# Designing a minibinder for an NTF2 fold immunity protein

The target was an NTF2 fold immunity protein from Mucilaginibacter.

Target sequence: MKYLTFAFLILLPLFGHSQKRTLLGPKVAMDELKEALTNKKDKQVNVDKVISDKQTAIAVAEAILFKIYGKEQIINERPYEVYFVNDYWILNGTLPEKMLGGCFLIVLSAKDGKVVRLTHYK

Starting binder: DEQKVTFWFDDRETTFTVEELRELLEEKEKAIKSGGPPASRRLRLRYRRLKSILDMLQEDEREEEEQ

Predicted complex (target, then binder):
């Protein structure tokens, strides 16, 4: 048992290393950031919207909201009010009518994913 | 050309014009203002906030058209 367990643990790292990934590294990442900040549109994907449906808007909103306000807090504000207007997504949390407190608000640009507004009311 | 708002809540989808939604929010706000529990005041403020967001989005669109 002792030797069989040891052999299994040794083999796991070798299988992990058999599937190497190419890393471009931090220098390339910094160069890419610099280019992005100078607004070179010719490197952009050619789509009308990066947040093109409700499910994507909710997923993006939750990824942000869970980290800032806590997952349990935000899930308790489901179901959300979701609006799409003029290429903006507006999401509001809800609470039962008798419950005190406030809810989140997030506004996302559908075109580029910019967070236009992010707050939680009391 | 009327601006459209698509709204989803609890698996239901509804479409308004921006003007229809503004009018609905105004009606909902007025229905609550006659005094009520604290939850009703919170709901009234939510309707007012949504109207402000719609107005903000209209101003941004007008600026883009002028450029």
């Amino acid at each position: 048992m002792k030797y069989l367990t040891f052999a299994f643990l040794i083999l796991l790292p070798l299988f992990g290393h058999s599937q190497k990934r190419t890393l471009l590294g931090p220098k390339v990442a910094m160069d890419e950031l610099k280019e992005a900040l100078t607004n070179k549109k010719d490197k952009q994907v050619n789509v009308d919207k990066v947040i093109s449906d409700k499910q994507t808007a909710i997923a993006v909103a939750e990824a942000i909201l869970f980290k800032i306000y806590g997952k349990e807090q935000i899930i308790n504000e489901r179901p959300y009010e979701v609006y799409f207007v003029n290429d903006y997504w507006i999401l509001n949390g809800t609470l039962p009518e008798k419950m005190l407190g406030g809810c989140f608000l997030i506004v996302l640009s559908a075109k580029d994913g910019k967070v236009v507004r992010l707050t939680h009311y009391k | 050309d009327e601006q459209k708002v698509t709204f989803w809540f609890d698996d239901r989808e509804t479409t308004f014009t921006v003007e229809e939604l503004r009018e609905l929010l105004e009606e909902k706000e007025k229905a609550i203002k006659s005094g009520g529990p604290p939850a009703s005041r919170r709901l009234r403020l939510r309707y007012r906030r949504l109207k402000s967001i719609l107005d903000m989005l209209q101003e941004d669109e007008r600026e883009e058209e002028e450029q």

All structures and effects on binding were computed, and none was tested by experiment.

## The binder's first strand and second helix

The first step put alanine in place of the binder's Phe7, methionine in place of Ile53 and valine in place of Leu54. On the strand, Phe7 had rested against target Glu81 and Tyr83; on the second helix, Ile53 had met target Ile90 and Leu54 had grazed target Val85. The model expected binding to fall, so the starting binder remained the working design. Ala7 kept only target Tyr83, Met53 moved to target Tyr83 and Val85, and Val54 made no steady contact. Altered packing may have been the cost.

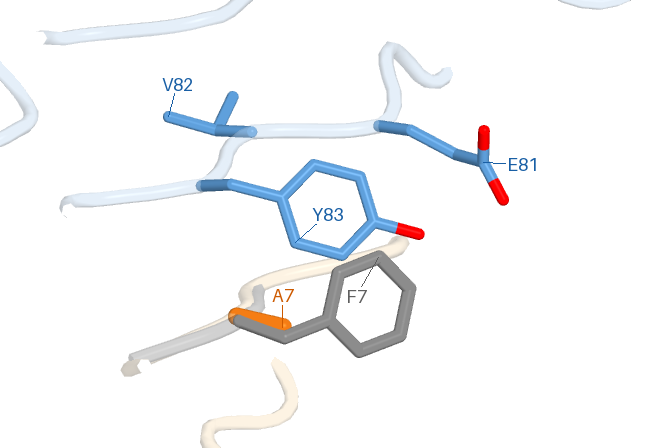
Alanine in place of Phe7 near target Glu81, Val82 and Tyr83, with the old side chain gray, the new orange and target residues blue. Each close-up shows one of several predicted models, with close polar atoms joined by dashes; the text counts only contacts that most of the models share.

Next came arginine in place of Lys4, a loop residue that had brushed target Phe84, Val85 and Asn86. According to the prediction, the binder held the target about as well, and the substitution was dropped. Arginine offered the same charge and the same faint contacts.

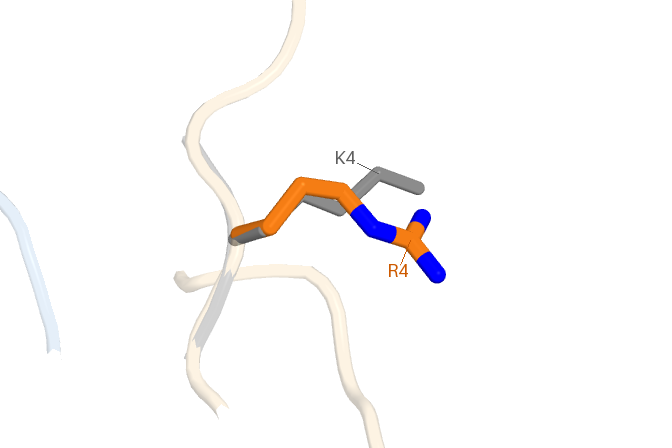
Arginine in place of Lys4, with no target residue near enough to draw.

Alanine in place of Asp10 came with isoleucine in place of both Val18 and Arg49. Asp10 had touched target Pro79, Val18 had grazed target Val85, and Arg49 had leaned on target Tyr121. As modeled, this binder may well have bound much as before, and it was set aside. Ile49 met target Asn92 while the other two positions loosened, perhaps an even trade.

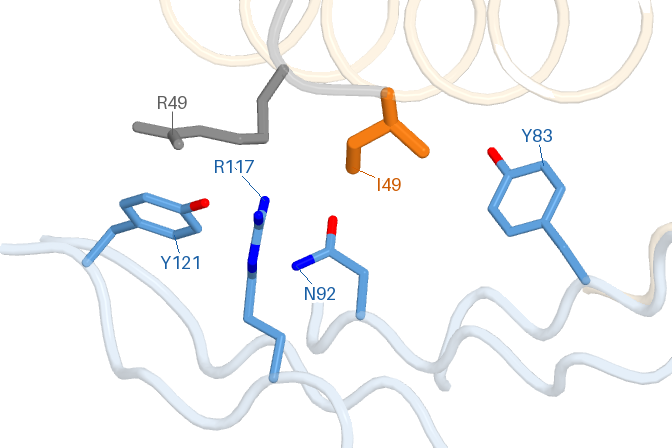
Isoleucine in place of Arg49, near target Tyr83, Asn92 and Tyr121.

## Around the target's Pro79 and Gly101

Glutamate went in place of Phe9, methionine in place of Pro38 and histidine in place of Arg42. Phe9 had covered target Pro79, Tyr80 and Glu81, Pro38 had touched target Leu100, and Arg42 had hydrogen-bonded to the backbone of target Met99 and Gly101. The step was likely a large setback and was discarded. The binder could not be placed reliably; one possible cause was repulsion between Glu9 and target Glu81.

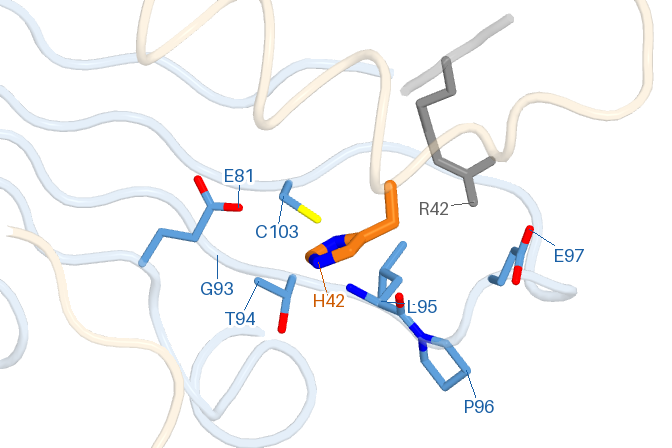
Histidine in place of Arg42, overlaid on the earlier pose, near target Glu81, Thr94 and Glu97.

Asparagine in place of Val5, which had packed against target Tyr83 and Val85, was combined with leucine in place of Asp10 and phenylalanine in place of Arg42, the neighbors of target Pro79 and Gly101. The predicted effect was much weaker binding, and none was kept. No dependable complex emerged, perhaps because Asn5 put a polar group on a hydrophobic patch and Phe42 lacked arginine's hydrogen-bond donors.

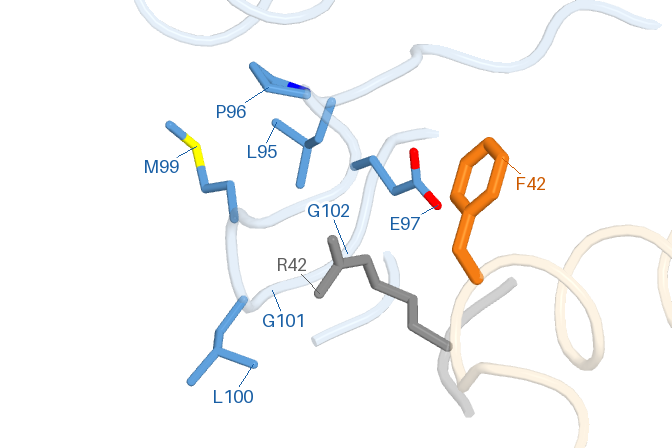
Phenylalanine in place of Arg42, near target Glu97, Met99 and Gly101.

The next step put asparagine in place of Phe9, valine in place of Arg49 and methionine in place of Asp60. The old residues had lain against target Pro79 to Glu81, Tyr121 and, lightly, Tyr88, respectively. The model expected binding to fall steeply, and the working design stood. The binder's position was uncertain, though losing hydrophobic cover at position 9 plausibly contributed.

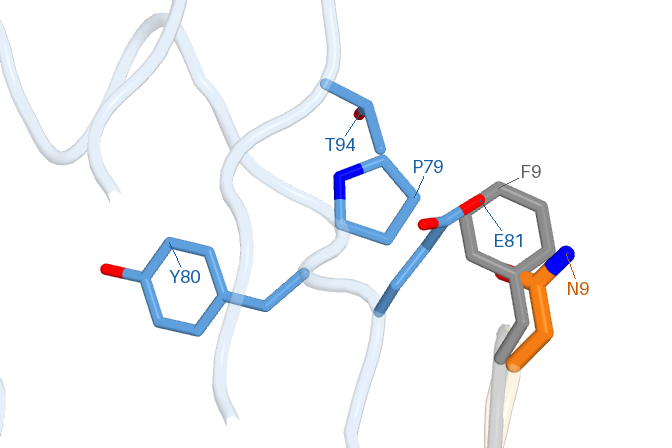
Asparagine in place of Phe9, near target Pro79, Tyr80 and Glu81.

Alanine in place of Val18, glycine in place of Arg42 and serine in place of Leu57 followed. Val18 had skimmed target Val85, Arg42 had bonded to the target's Gly101 loop, and Leu57 had covered target Val85 and Tyr88. According to the prediction, the binder held on less well, and the set was dropped. No clear arrangement resulted; the shorter side chains probably gave up contact, and glycine can destabilize a helix.

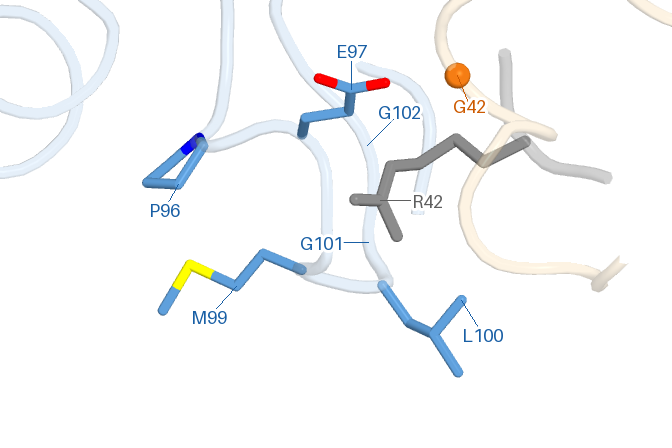
Glycine in place of Arg42, near target Met99, Leu100 and Gly101.

## The target's Tyr121 and strand surface

Glycine went in place of Ala39, methionine in place of Leu45 and isoleucine in place of Arg49. Ala39, in a loop, had grazed target Glu97, Leu45 had lacked a steady partner, and Arg49 had touched target Tyr121. As modeled, this binder may well have bound more avidly, and it became the working design. Gly39 formed a backbone hydrogen bond with target Glu97, Met45 reached target Tyr121, and Ile49 packed against target Leu105 and Tyr121. Loop flexibility and hydrophobic packing may both have helped, although Ile49 had brought no net gain in its earlier combination.

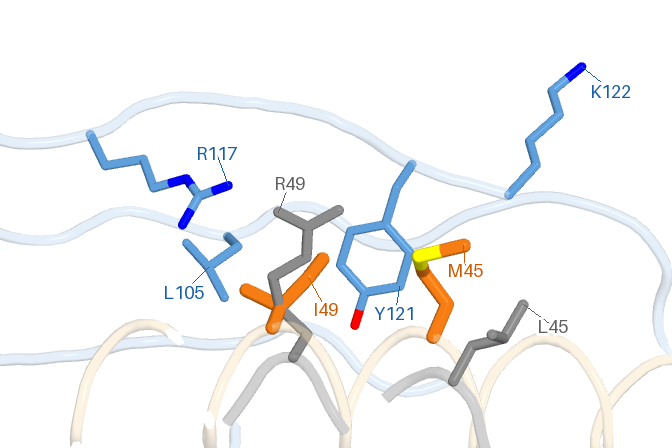
Isoleucine in place of Arg49 and methionine in place of Leu45, near target Leu105 and Tyr121.

Then came valine in place of Phe9, alanine in place of Asp10 and glycine in place of Ser52. Phe9 had spanned target Pro79 to Glu81, while Asp10 and Ser52 had brushed target Pro79 and Arg117, respectively. This was likely a setback and was not retained. Ala10 made a backbone hydrogen bond to target Lys54, but Val9 lost target Tyr80 and Gly39 lost its bond, which may have outweighed the gain.

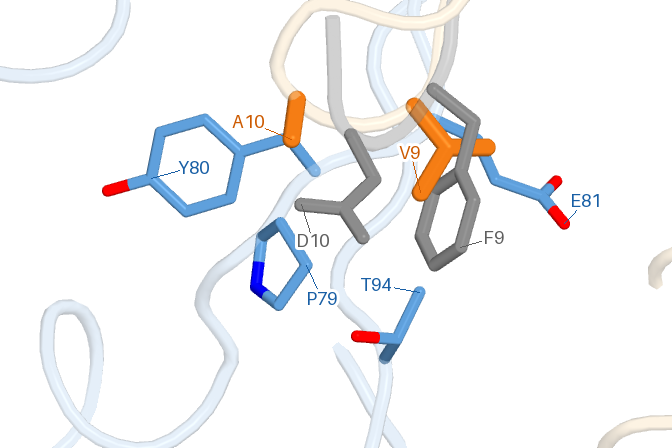
Valine in place of Phe9 and alanine in place of Asp10, near target Pro79, Tyr80 and Glu81.

Valine in place of both Phe7 and Phe9, which had lined target Pro79 to Tyr83, accompanied asparagine in place of Trp8. Trp8 had packed against target Lys54, Val82, Phe84 and Trp89 and paired with the backbone of target Val82. The predicted effect was far weaker binding, and the step was rejected. The binder found no reliable position, plausibly because the strand had shed so much aromatic surface.

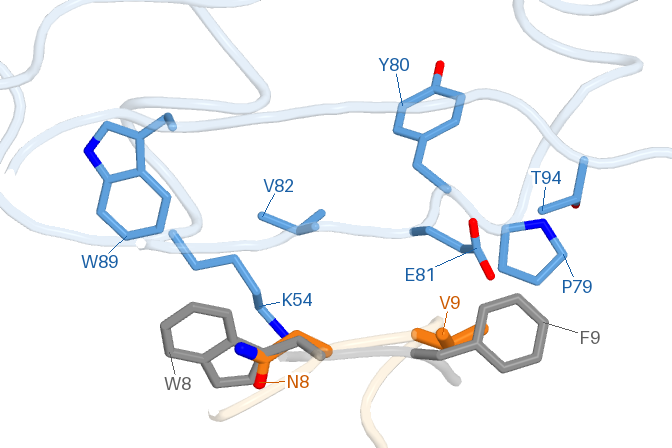
Asparagine in place of Trp8 and valine in place of Phe9, near target Lys54, Val82 and Trp89.

On the second helix, serine went in place of Arg46, asparagine in place of Ser52 and lysine in place of Ile53. Arg46 had formed a salt bridge with target Glu81, Ser52 had grazed target Arg117, and Ile53 had met target Ile90. The model expected binding to fall sharply, so none was kept. Placement was uncertain; removing the bridging charge and putting lysine on a hydrophobic patch were both plausible causes.

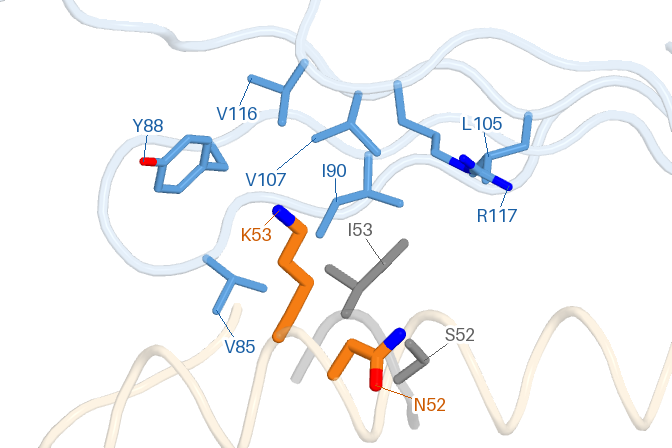
Lysine in place of Ile53 and asparagine in place of Ser52, near target Val85, Ile90 and Arg117.

## The target's Glu81 and nearby loops

Valine in place of Phe7, whose ring had touched target Glu81 and Tyr83, was then tried alone. According to the prediction, it made the binder better at holding the target, and it joined the working design. Val7 kept target Tyr83 as the binder shifted. Gly39 lost its bond, but binder Gln3 hydrogen-bonded to target Asn86, and binder Arg41 to target Glu97 and Met99. The smaller, strand-favoring side chain probably allowed a different fit.

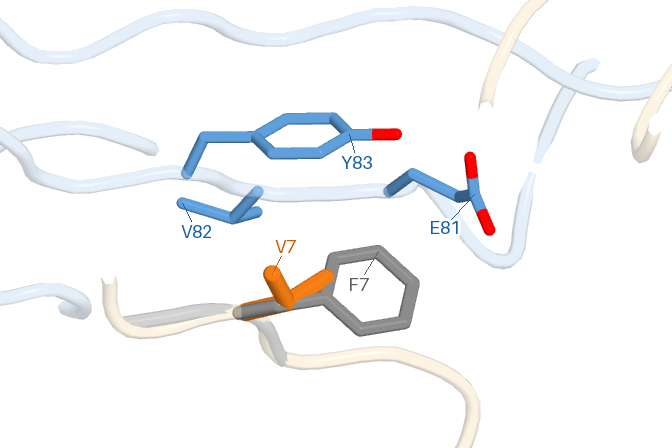
Valine in place of Phe7, near target Glu81, Val82 and Tyr83.

Lysine in place of Gly35 altered a loop position with no steady target contact. As modeled, this binder may well have bound far less avidly, and it was discarded. Lys35 also lacked a partner, but Arg41 lost its bond to target Glu97, and Arg42 lost the salt bridge it had by then formed with target Glu81. The loop may have needed a backbone shape that glycine adopts more easily.

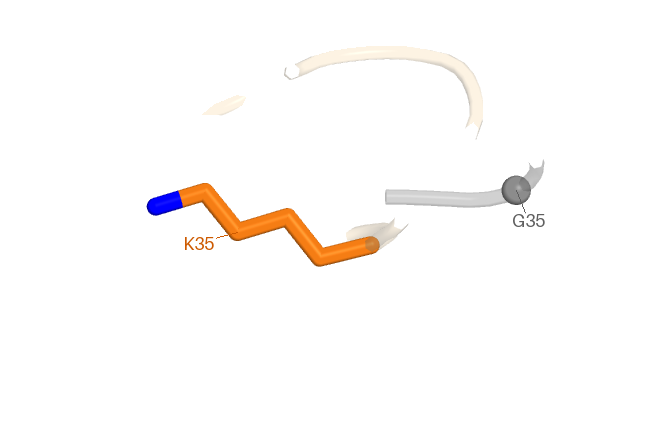
Lysine in place of Gly35, with the old binder overlaid on the new pose and no target residue near enough to draw.

Isoleucine went in place of Phe9, asparagine in place of Thr17 and glutamine in place of Arg42. Phe9 had covered target Pro79 to Glu81, Thr17 had lacked steady contact, and Arg42 had engaged target Glu81 and Thr94. The step was likely an improvement, and all three were carried forward. Ile9 packed against target Glu81, Asn17 stayed unengaged, and Gln42 hydrogen-bonded to target Glu81 and Asn92. The amide may have suited that polar pair while isoleucine preserved hydrophobic bulk, but neither was tested alone.

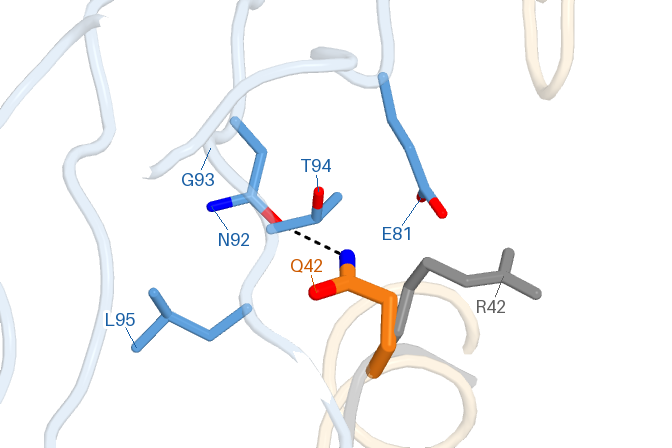
Glutamine in place of Arg42, near target Glu81, Asn92 and Thr94.

## Along the target's Tyr83 to Asn86

Phenylalanine in place of Thr6 came with valine in place of Arg41 and tryptophan in place of Leu50. Thr6 had paired with the backbone of target Phe84, Arg41 had grazed target Gly101, and Leu50 had rested on target Tyr83. The predicted effect was much weaker binding, and the working design stood. No trustworthy complex emerged, possibly because the large rings crowded the interface.

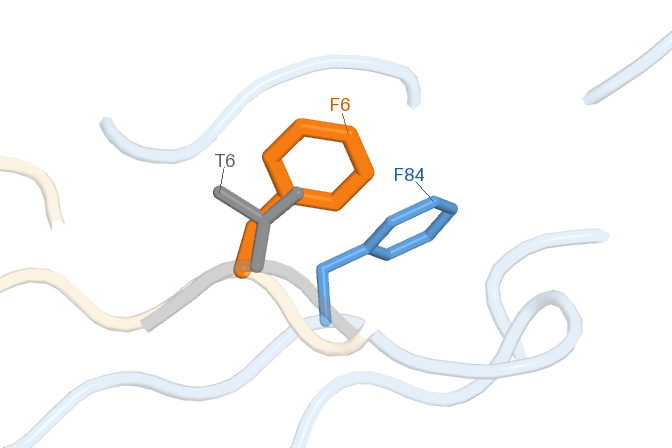
Phenylalanine in place of Thr6, beside target Phe84.

Asparagine went in place of both Gln3 and Arg46, and histidine in place of Met45. Gln3 had brushed target Asn86, Arg46 had bridged to target Glu81, and Met45 had covered target Tyr121. The model expected binding to fall steeply, and the set was dropped. The binder's position was unresolved; as with the earlier serine, losing the charge at position 46 was a plausible cause.

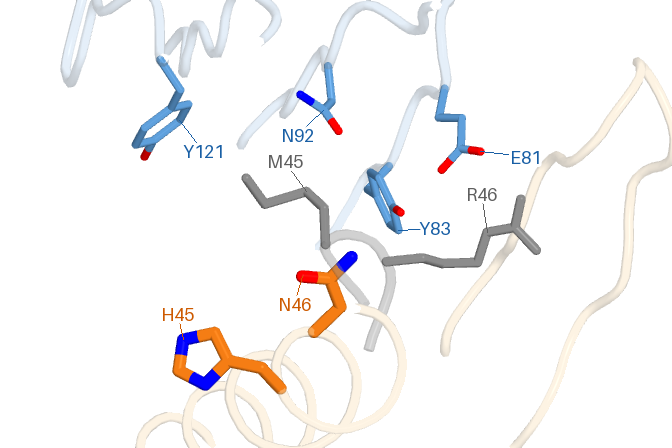
Asparagine in place of Arg46 and histidine in place of Met45, overlaid on the earlier pose, near target Glu81 and Tyr121.

Valine went in place of Lys4, which had skimmed target Phe84 and Val85. According to the prediction, the binder's hold was about the same, and lysine stayed. Val4 touched the same residues just as faintly, suggesting a peripheral position.

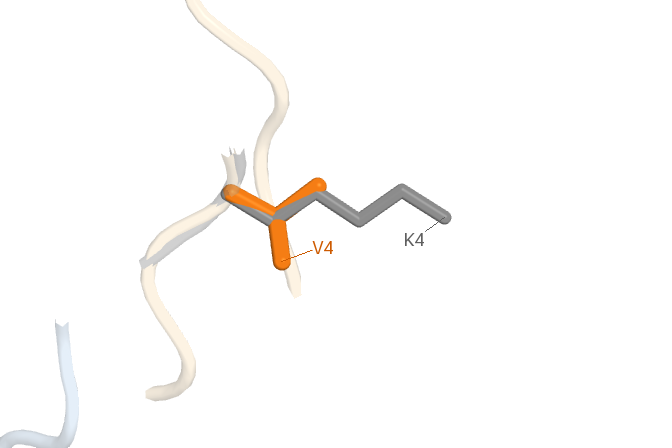
Valine in place of Lys4, with no target residue near enough to draw.

## The whole interface

The best design carried Val7, Ile9, Asn17, Gly39, Gln42, Met45 and Ile49. It was predicted to bind far better than the starting binder, through a confidently modeled interface.

Final binder: DEQKVTVWIDDRETTFNVEELRELLEEKEKAIKSGGPPGSRQLRMRYRILKSILDMLQEDEREEEEQ

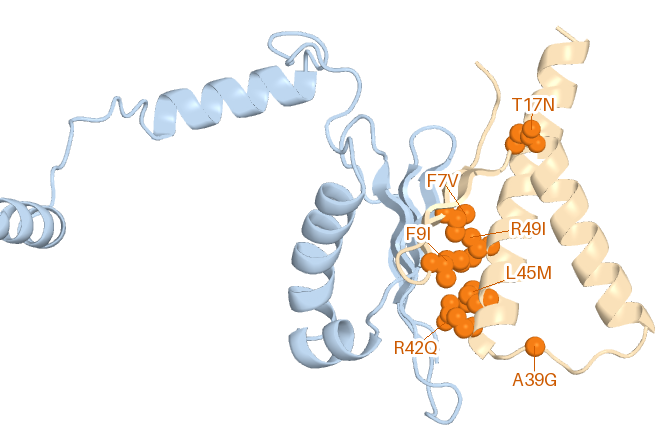
The final complex, with the target pale blue, the binder pale orange and side chains that differ from the start as orange spheres.

The predictions favored a binder strand paired through positions 6 and 8 with the backbone of target Phe84 and Val82, with a broadly packed Trp8 and branched hydrophobic residues at 5, 7 and 9. On the second helix, they favored Gln42 and Arg46 as polar partners for target Glu81, Met45 against target Tyr121, and aliphatic residues at 49, 50, 53 and 57 over target Tyr83, Val85 and Ile90.

They disfavored lysine in place of the binder's Gly35. Combined substitutions also warned, less certainly, against polar residues at binder positions 5, 8, 9 and 53, large rings at 6 and 50, and losing Arg46.